# Designing a minibinder for a Lunatimonas receiver domain protein

The target was a Lunatimonas protein containing a response regulator receiver domain.

Target sequence: MKSTFSTLIVDDDKLALHYIMRRAKETLIPGDFHVAENGKEAIDKLEDLSDDTDQVLVLLDLNMPVMTGWDFLDLLTGKPYKEKTLVVIVTSSTSQIDKDRSKKYKEVIGYIEKPLATETLREVLYLFDNNLIVTKPD

Starting binder: MTREEVREFFEDKVEYFREKVEEEGLDEEELAKLAYEFYREFIERHGDELDEEIEYLKSEGGGSKRYQALQLIKELGEEYKEENQ

A model of the two together, with the target as the first chain:
């Protein structure tokens, strides 16, 4: 049996998408990388990925117009594929209120303040799953 | 140029780069070419000041849109240059 993995990067800023993609690839996360520029596109792509992939990592910005990262998380809660979805929030918000709120979502395994550092992402993923996704950071 | 004028130069060019990327749906090769053109212009006009500006933007509170854009331009520009010697 083959385990498959995909990463979906969600941010309405196209330059942020490219920057975050490069940092994520540097962690050597296995599998394919995808992007979405808004919450609607993100939900649609996550549904498609979930049909074909055993596990999906979502790197999620909170501050998006129309459908926020919080709206995305609320929608995900009602979906059957939430059980194969992991979320790391990558956002400019330094608010403790936002950090505390994020802990209420079981899918959220990390909260990273922008700009994304490769080693910070590696640490979050390693602590969650101890070498399953990435190797131990130096 | 004064230090303030150099900073305004980087700000203006990063903003122009952002506008081009956001308007034009560039593939990775097109993005790298654009980044190289801007990276080369930065170096020609301001030498080693690029690294100083990146470090300044990094220290201004993290998460800076300008930091991410300028660092991206530098990385893509350097890689494109190395690949196309």
């Amino acid at each position: 049996m083959k385990s498959t993995f995909s990463t979906l990067i969600v941010d309405d800023d196209k330059l942020a998408l490219h920057y975050i993609m490069r940092r994520a690839k540097e962690t050597l996360i296995p599998g394919d990388f995808h992007v979405a520029e808004n919450g609607k596109e993100a939900i649609d792509k996550l549904e498609d990925l979930s049909d074909d992939t055993d596990q999906v990592l979502v790197l999620l910005d909170l501050n998006m117009p129309v459908m926020t990262g919080w709206d995305f998380l609320d929608l995900l809660t009602g979906k059957p594929y939430k059980e194969k979805t992991l979320v790391v929030i990558v956002t400019s918000s330094t608010s403790q209120i936002d950090k505390d709120r994020s802990k209420k979502y079981k899918e959220v395994i990390g909260y990273i303040e922008k700009p994304l550092a490769t080693e910070t992402l590696r640490e979050v993923l390693y602590l969650f799953d101890n070498n399953l996704i990435v190797t131990k950071p130096d | 140029m004064t230090r303030e004028e150099v900073r305004e130069f980087f700000e203006d060019k990063v903003e122009y780069f952002r506008e081009k990327v956001e308007e034009e749906g560039l593939d990775e090769e097109e993005l790298a070419k654009l980044a190289y053109e801007f990276y080369r212009e930065f170096i020609e006009r301001h030498g080693d000041e690029l690294d100083e500006e990146i470090e300044y933007l990094k220290s201004e509170g993290g998460g800076s849109k300008r930091y991410q854009a300028l660092q991206l331009i530098k990385e893509l520009g350097e890689e494109y240059k190395e690949e196309n010697q």

All structures and outcomes here were predicted computationally, and none was tested by experiment.

## V21->K and L76->F

The first candidate, with binder mutations V21->K and L76->F, had far lower predicted affinity than the starting design. V21 in helix 1 had rested against target L15, and L76 in helix 4 against target R22. One hydrophobic side chain became charged and the other bulkier, but with no reliable complex modelled, their effects could not be separated.

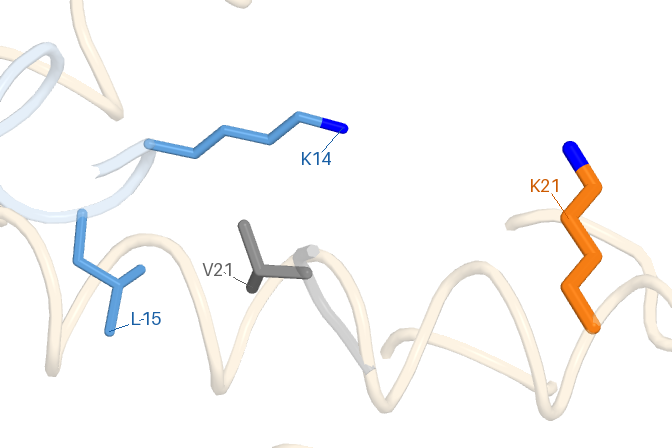
V21->K overlaid on the earlier pose near target K14 and L15, with the old side chain gray, the new one orange and target residues blue. In every panel, a dashed line is a polar contact in that particular model; the text counts only contacts that most of the models share.

## E22->L and L72->Q

Together, E22->L and L72->Q were computed to be highly unfavorable. E22 in helix 1 had lain near the like charge of target D13 and made a backbone hydrogen bond to target K14, while L72 in helix 4 met target H18. The candidate's placement was too uncertain to reveal new contacts.

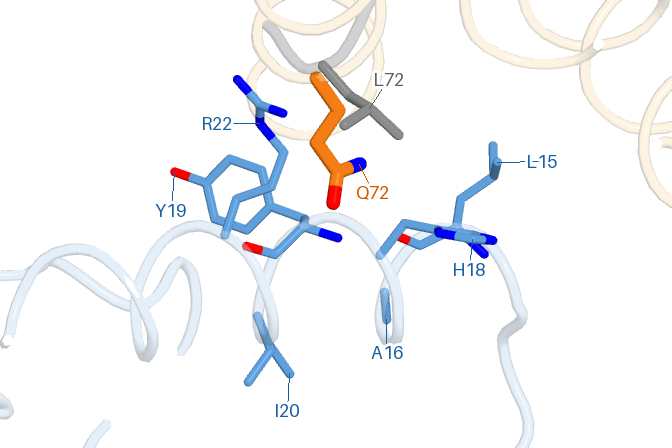
L72->Q overlaid on the earlier pose near target L15, H18 and Y19.

## Q71->R and L76->I

Predicted affinity fell steeply with Q71->R and L76->I, and no dependable binding mode emerged. These helix 4 positions had touched target Y19 and R22, respectively. Arginine added positive charge near a basic patch and isoleucine changed the packing shape; either might have been responsible.

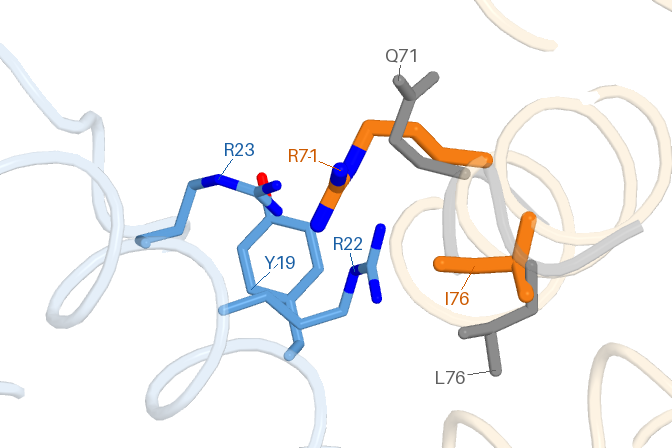
Q71->R and L76->I overlaid on the earlier pose beside target Y19, R22 and R23.

## F17->W

F17->W lowered predicted affinity. Both aromatic rings lay against target L15 from helix 1, so the contacts did not explain the decline. The larger indole may simply have fitted less well.

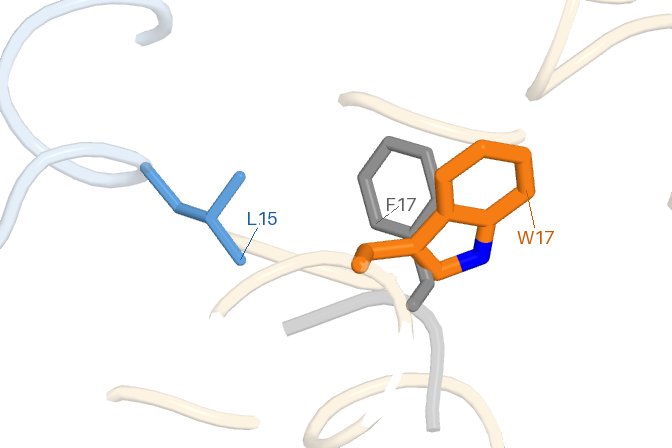
F17->W beside target L15.

## E75->T

On its own, E75->T was computed to be strongly unfavorable, leaving the binder without a credible placement. E75 in helix 4 had formed salt bridges with target R22 and R23. Threonine is short and neutral, so the loss of this charge pairing was the likely cause.

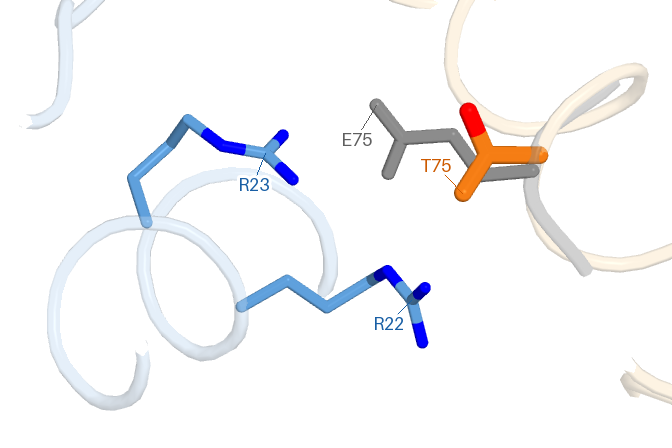
E75->T overlaid on the earlier pose near target R22 and R23.

## L72->Q

With L72->Q alone, predicted affinity was lower. The binder shifted, and position 72 exchanged target H18 for L15 and Y19. New contacts, including a salt bridge from binder E28 to target K25, apparently did not offset the departure of binder R18 and V21 from target L15. The milder decline suggested that E22->L had added to the earlier pair's penalty.

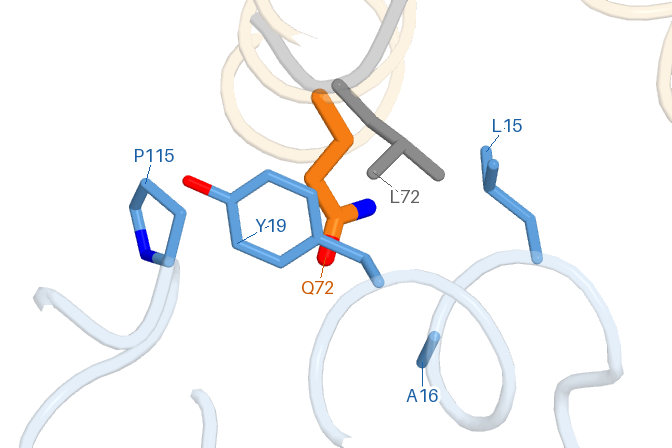
L72->Q near target L15, A16, Y19 and P115, with the old binder overlaid on the new pose.

## V21->A

Predicted affinity was far lower after V21->A, and the complex could not be modelled with confidence. Alanine remained nonpolar but lacked the branches with which valine had reached target L15. Hydrophobic bulk therefore seemed to matter here.

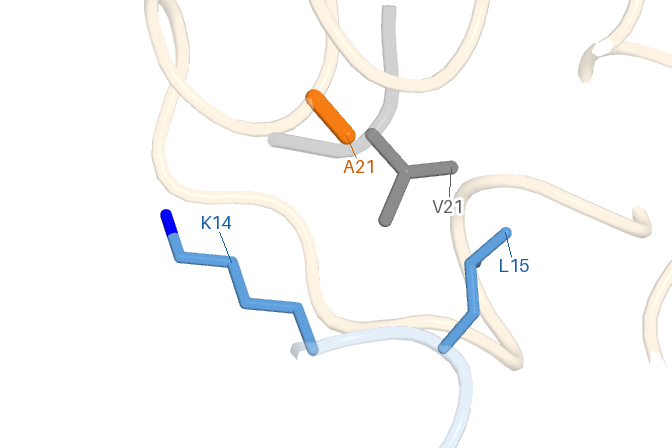
V21->A overlaid on the earlier pose near target K14 and L15.

## K65->N

K65->N left predicted affinity essentially unchanged. The helix 4 lysine had only grazed target D13, whereas asparagine hydrogen-bonded to target K114, and binder E28 gained a salt bridge to target R22. The added contacts brought no clear benefit, and the starting sequence remained the working design.

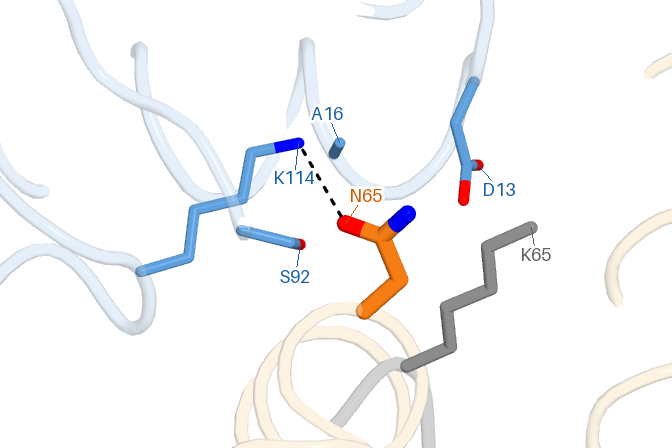
K65->N among target D13, A16, S92 and K114.

## L72->E and L76->I

The pairing of L72->E with L76->I was computed to be very unfavorable and yielded no trustworthy complex. The leucines had contacted target H18 and R22, respectively. Glutamate may have suited position 72 poorly, as polar glutamine had, but the share of L76->I was unknown.

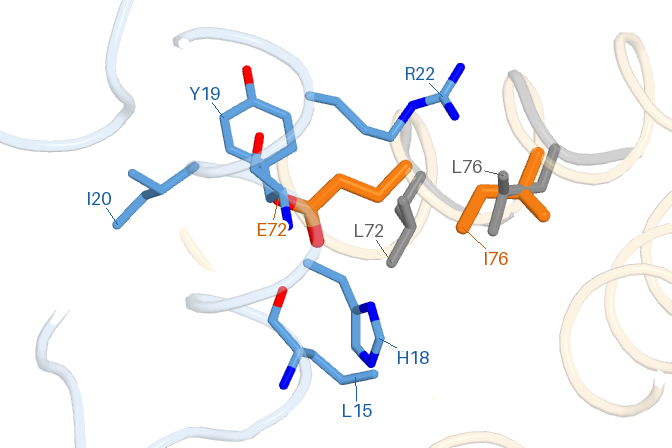
L72->E and L76->I overlaid on the earlier pose near target H18, Y19 and R22.

## S59->E and S64->A

Predicted affinity rose with S59->E and S64->A. Position 59 in helix 3 made no lasting target contact with either residue. In helix 4, S64 had also been unengaged, but alanine settled against target K114 and P115. Its methyl group plausibly suited the proline ring and lysine's aliphatic stem, although neither mutation was tried alone. Both entered the working design.

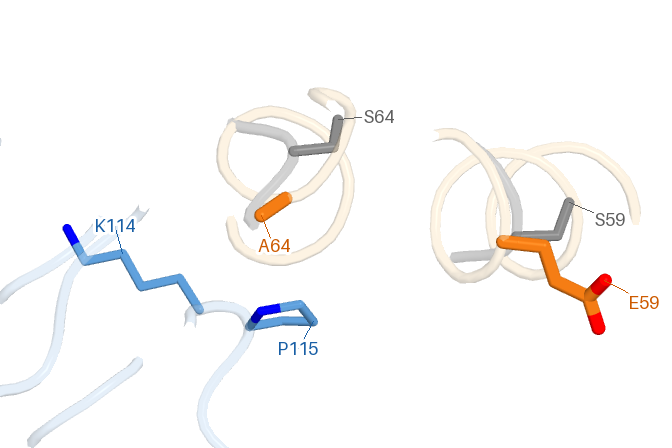
S64->A and S59->E, with target K114 and P115.

## E22->N

E22->N was computed to be favorable. In the working design, glutamate had only brushed target K14. Asparagine nestled against target D13 and K14, hydrogen-bonding to D13 and to the K14 backbone. A neutral amide can donate hydrogen bonds where a carboxylate would repel aspartate, which probably explained the gain. Elsewhere, binder A69 reached target L15 and binder L72 left target H18. The mutation was carried forward.

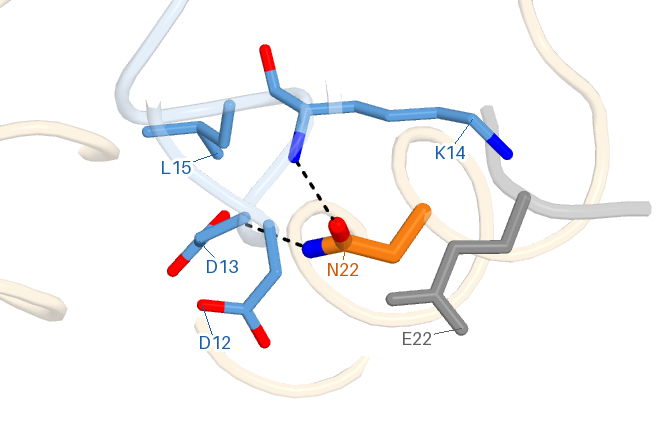
E22->N beside target D12, D13, K14 and L15.

## G25->N and K65->M

Combining G25->N and K65->M sharply reduced predicted affinity and left the binding mode unresolved. G25, in the loop after helix 1, and K65 had only skimmed target K14 and D13, respectively. Such marginal contacts did not account for the decline.

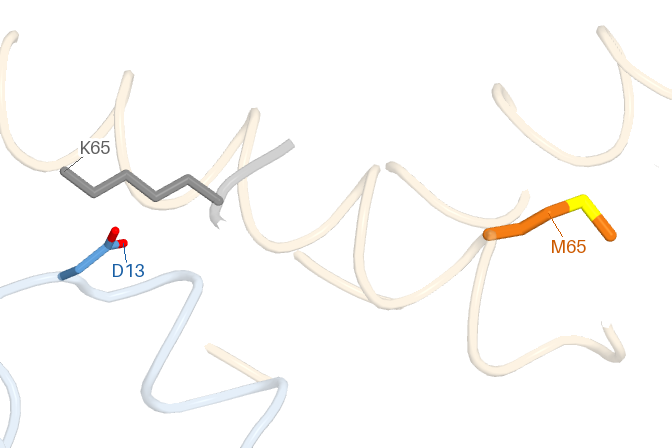
K65->M overlaid on the earlier pose near target D13.

## G25->N

By itself, G25->N was computed to be about neutral and was not retained. Asparagine added a hydrogen bond to target K14, but binder N22 lost its backbone bond to that residue, perhaps an even trade. This implicated K65->M, alone or in combination, in the preceding decline.

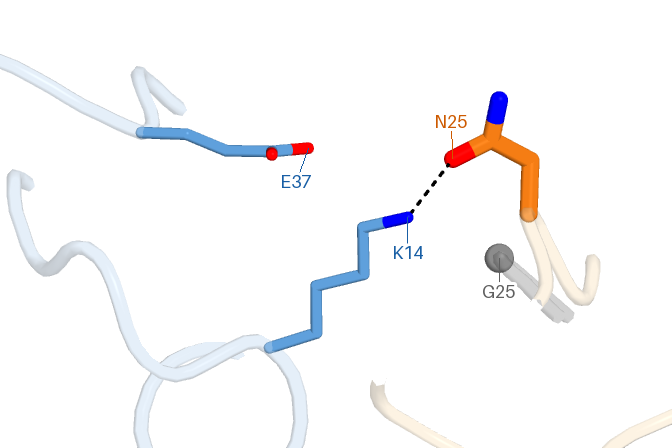
G25->N near target K14 and E37.

## L31->S

Much lower predicted affinity followed L31->S. Leucine in helix 2 had leaned against target H18, while serine made no persistent target contact. Binder L72 returned to the histidine, but apparently could not replace the nonpolar surface that L31 had offered its ring.

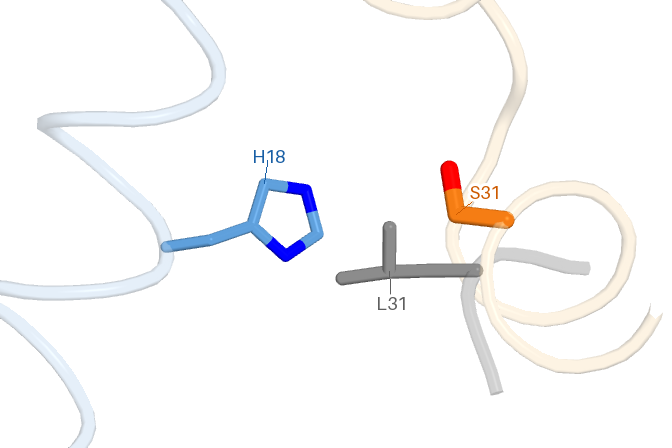
L31->S near target H18.

## G25->N and K58->L

The candidate bearing G25->N and K58->L was computed to be unfavorable. The exchange of hydrogen bonds at target K14 recurred, and binder Q68 lost contact with target P115. Since G25->N alone had been neutral, K58->L was the likelier cause, presumably indirectly, as neither residue at this helix 3 position engaged the target consistently.

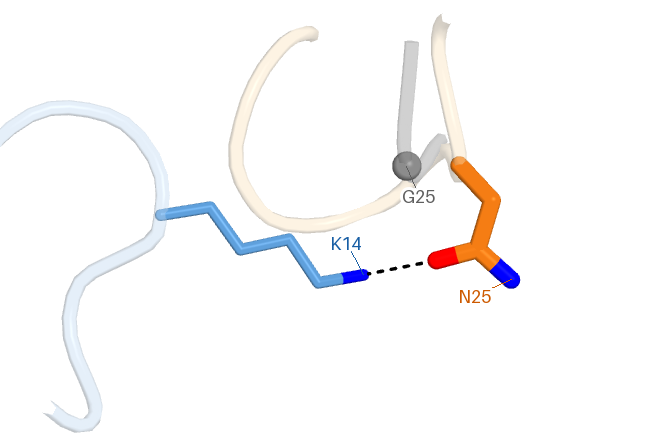
G25->N beside target K14.

## F17->Y and L72->P

F17->Y with L72->P gave far lower predicted affinity and no reliable arrangement of the partners. Both original residues touched target L15 in the working design. Tyrosine added a hydroxyl near that hydrophobic contact and proline could have disrupted helix 4, but neither effect was isolated.

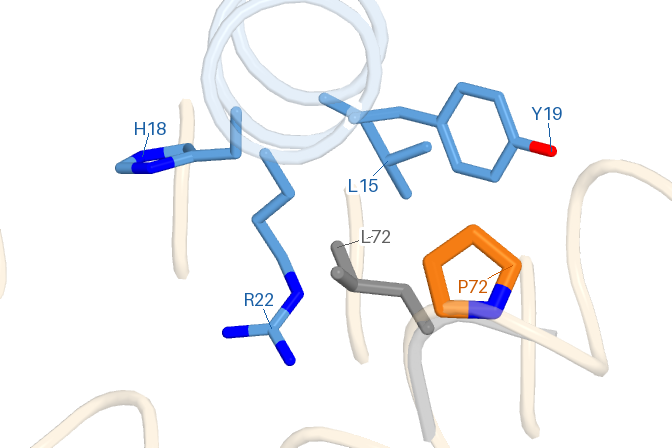
L72->P overlaid on the earlier pose near target L15, H18, Y19 and R22.

## N22->G and Y67->N

Introducing N22->G and Y67->N was computed to be strongly unfavorable, with the binder's position left uncertain. Glycine removed the amide that had bonded to target D13, and asparagine removed the helix 4 aromatic ring that had met target P115. Either loss could have mattered.

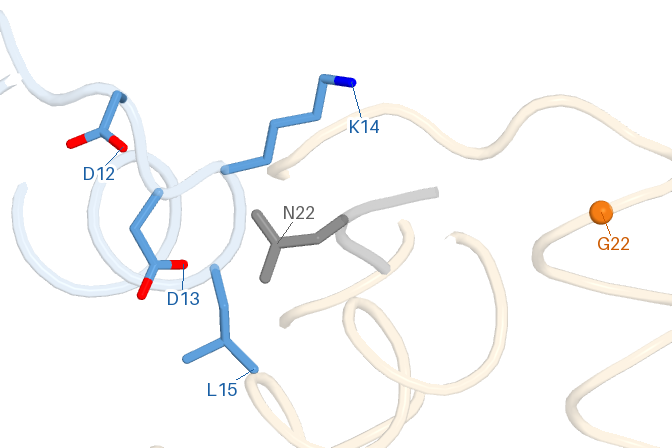
N22->G overlaid on the earlier pose near target D12, D13, K14 and L15.

## E24->N

Predicted affinity was about the same with E24->N. Neither side chain at this helix 1 position held a contact with the target, consistent with the lack of effect. The working design kept E24.

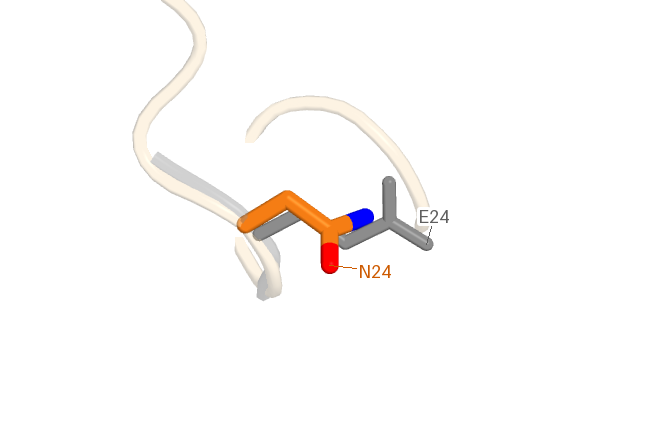
E24->N, with no target residue close enough to be drawn.

## The final design

The best design carried E22->N, S59->E and S64->A. Its interface was modelled confidently, and its predicted affinity was far higher than that of the starting binder.

Final binder: MTREEVREFFEDKVEYFREKVNEEGLDEEELAKLAYEFYREFIERHGDELDEEIEYLKEEGGGAKRYQALQLIKELGEEYKEENQ

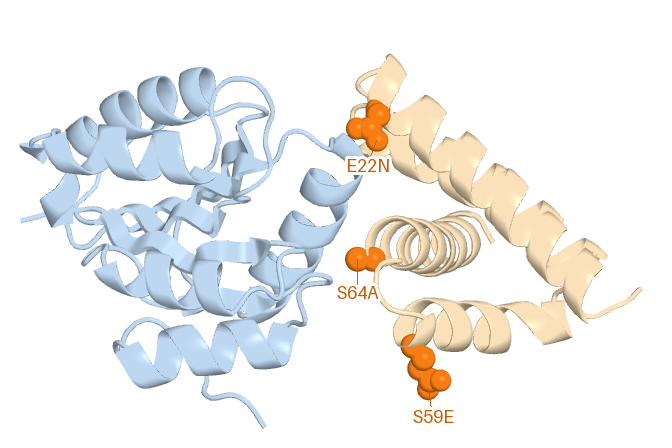
The final complex, with the target pale blue, the binder pale orange and side chains that differ from the start as orange spheres.

## What the predictions favored

The predictions favored a hydrophobic cluster around target L15, built from binder F17, V21, A69 and L72, with L31 against target H18. Size mattered as well as polarity: valine was preferred to alanine at position 21, phenylalanine to tryptophan at 17, and leucine to glutamine at 72 and to serine at 31.

Around this cluster, they favored complementary polar groups. Binder E75 paired with target R22 and R23, and binder E79 with target R22. Target D13 received a salt bridge from binder R18 and a hydrogen bond from binder N22, where a neutral amide was preferred to an acid. Binder E28 hydrogen-bonded to target H18.

Along helix 4, binder Q68 and Q71 covered target Y19, while binder A64, Y67 and Q68 met target P115. A small nonpolar residue appeared to suit position 64, though its benefit was never separated from that of S59->E.

The clearest changes to avoid were shrinking binder V21 or L31 and removing the charge of binder E75. Extra hydrogen bonds from binder positions 25 and 65 brought no predicted advantage.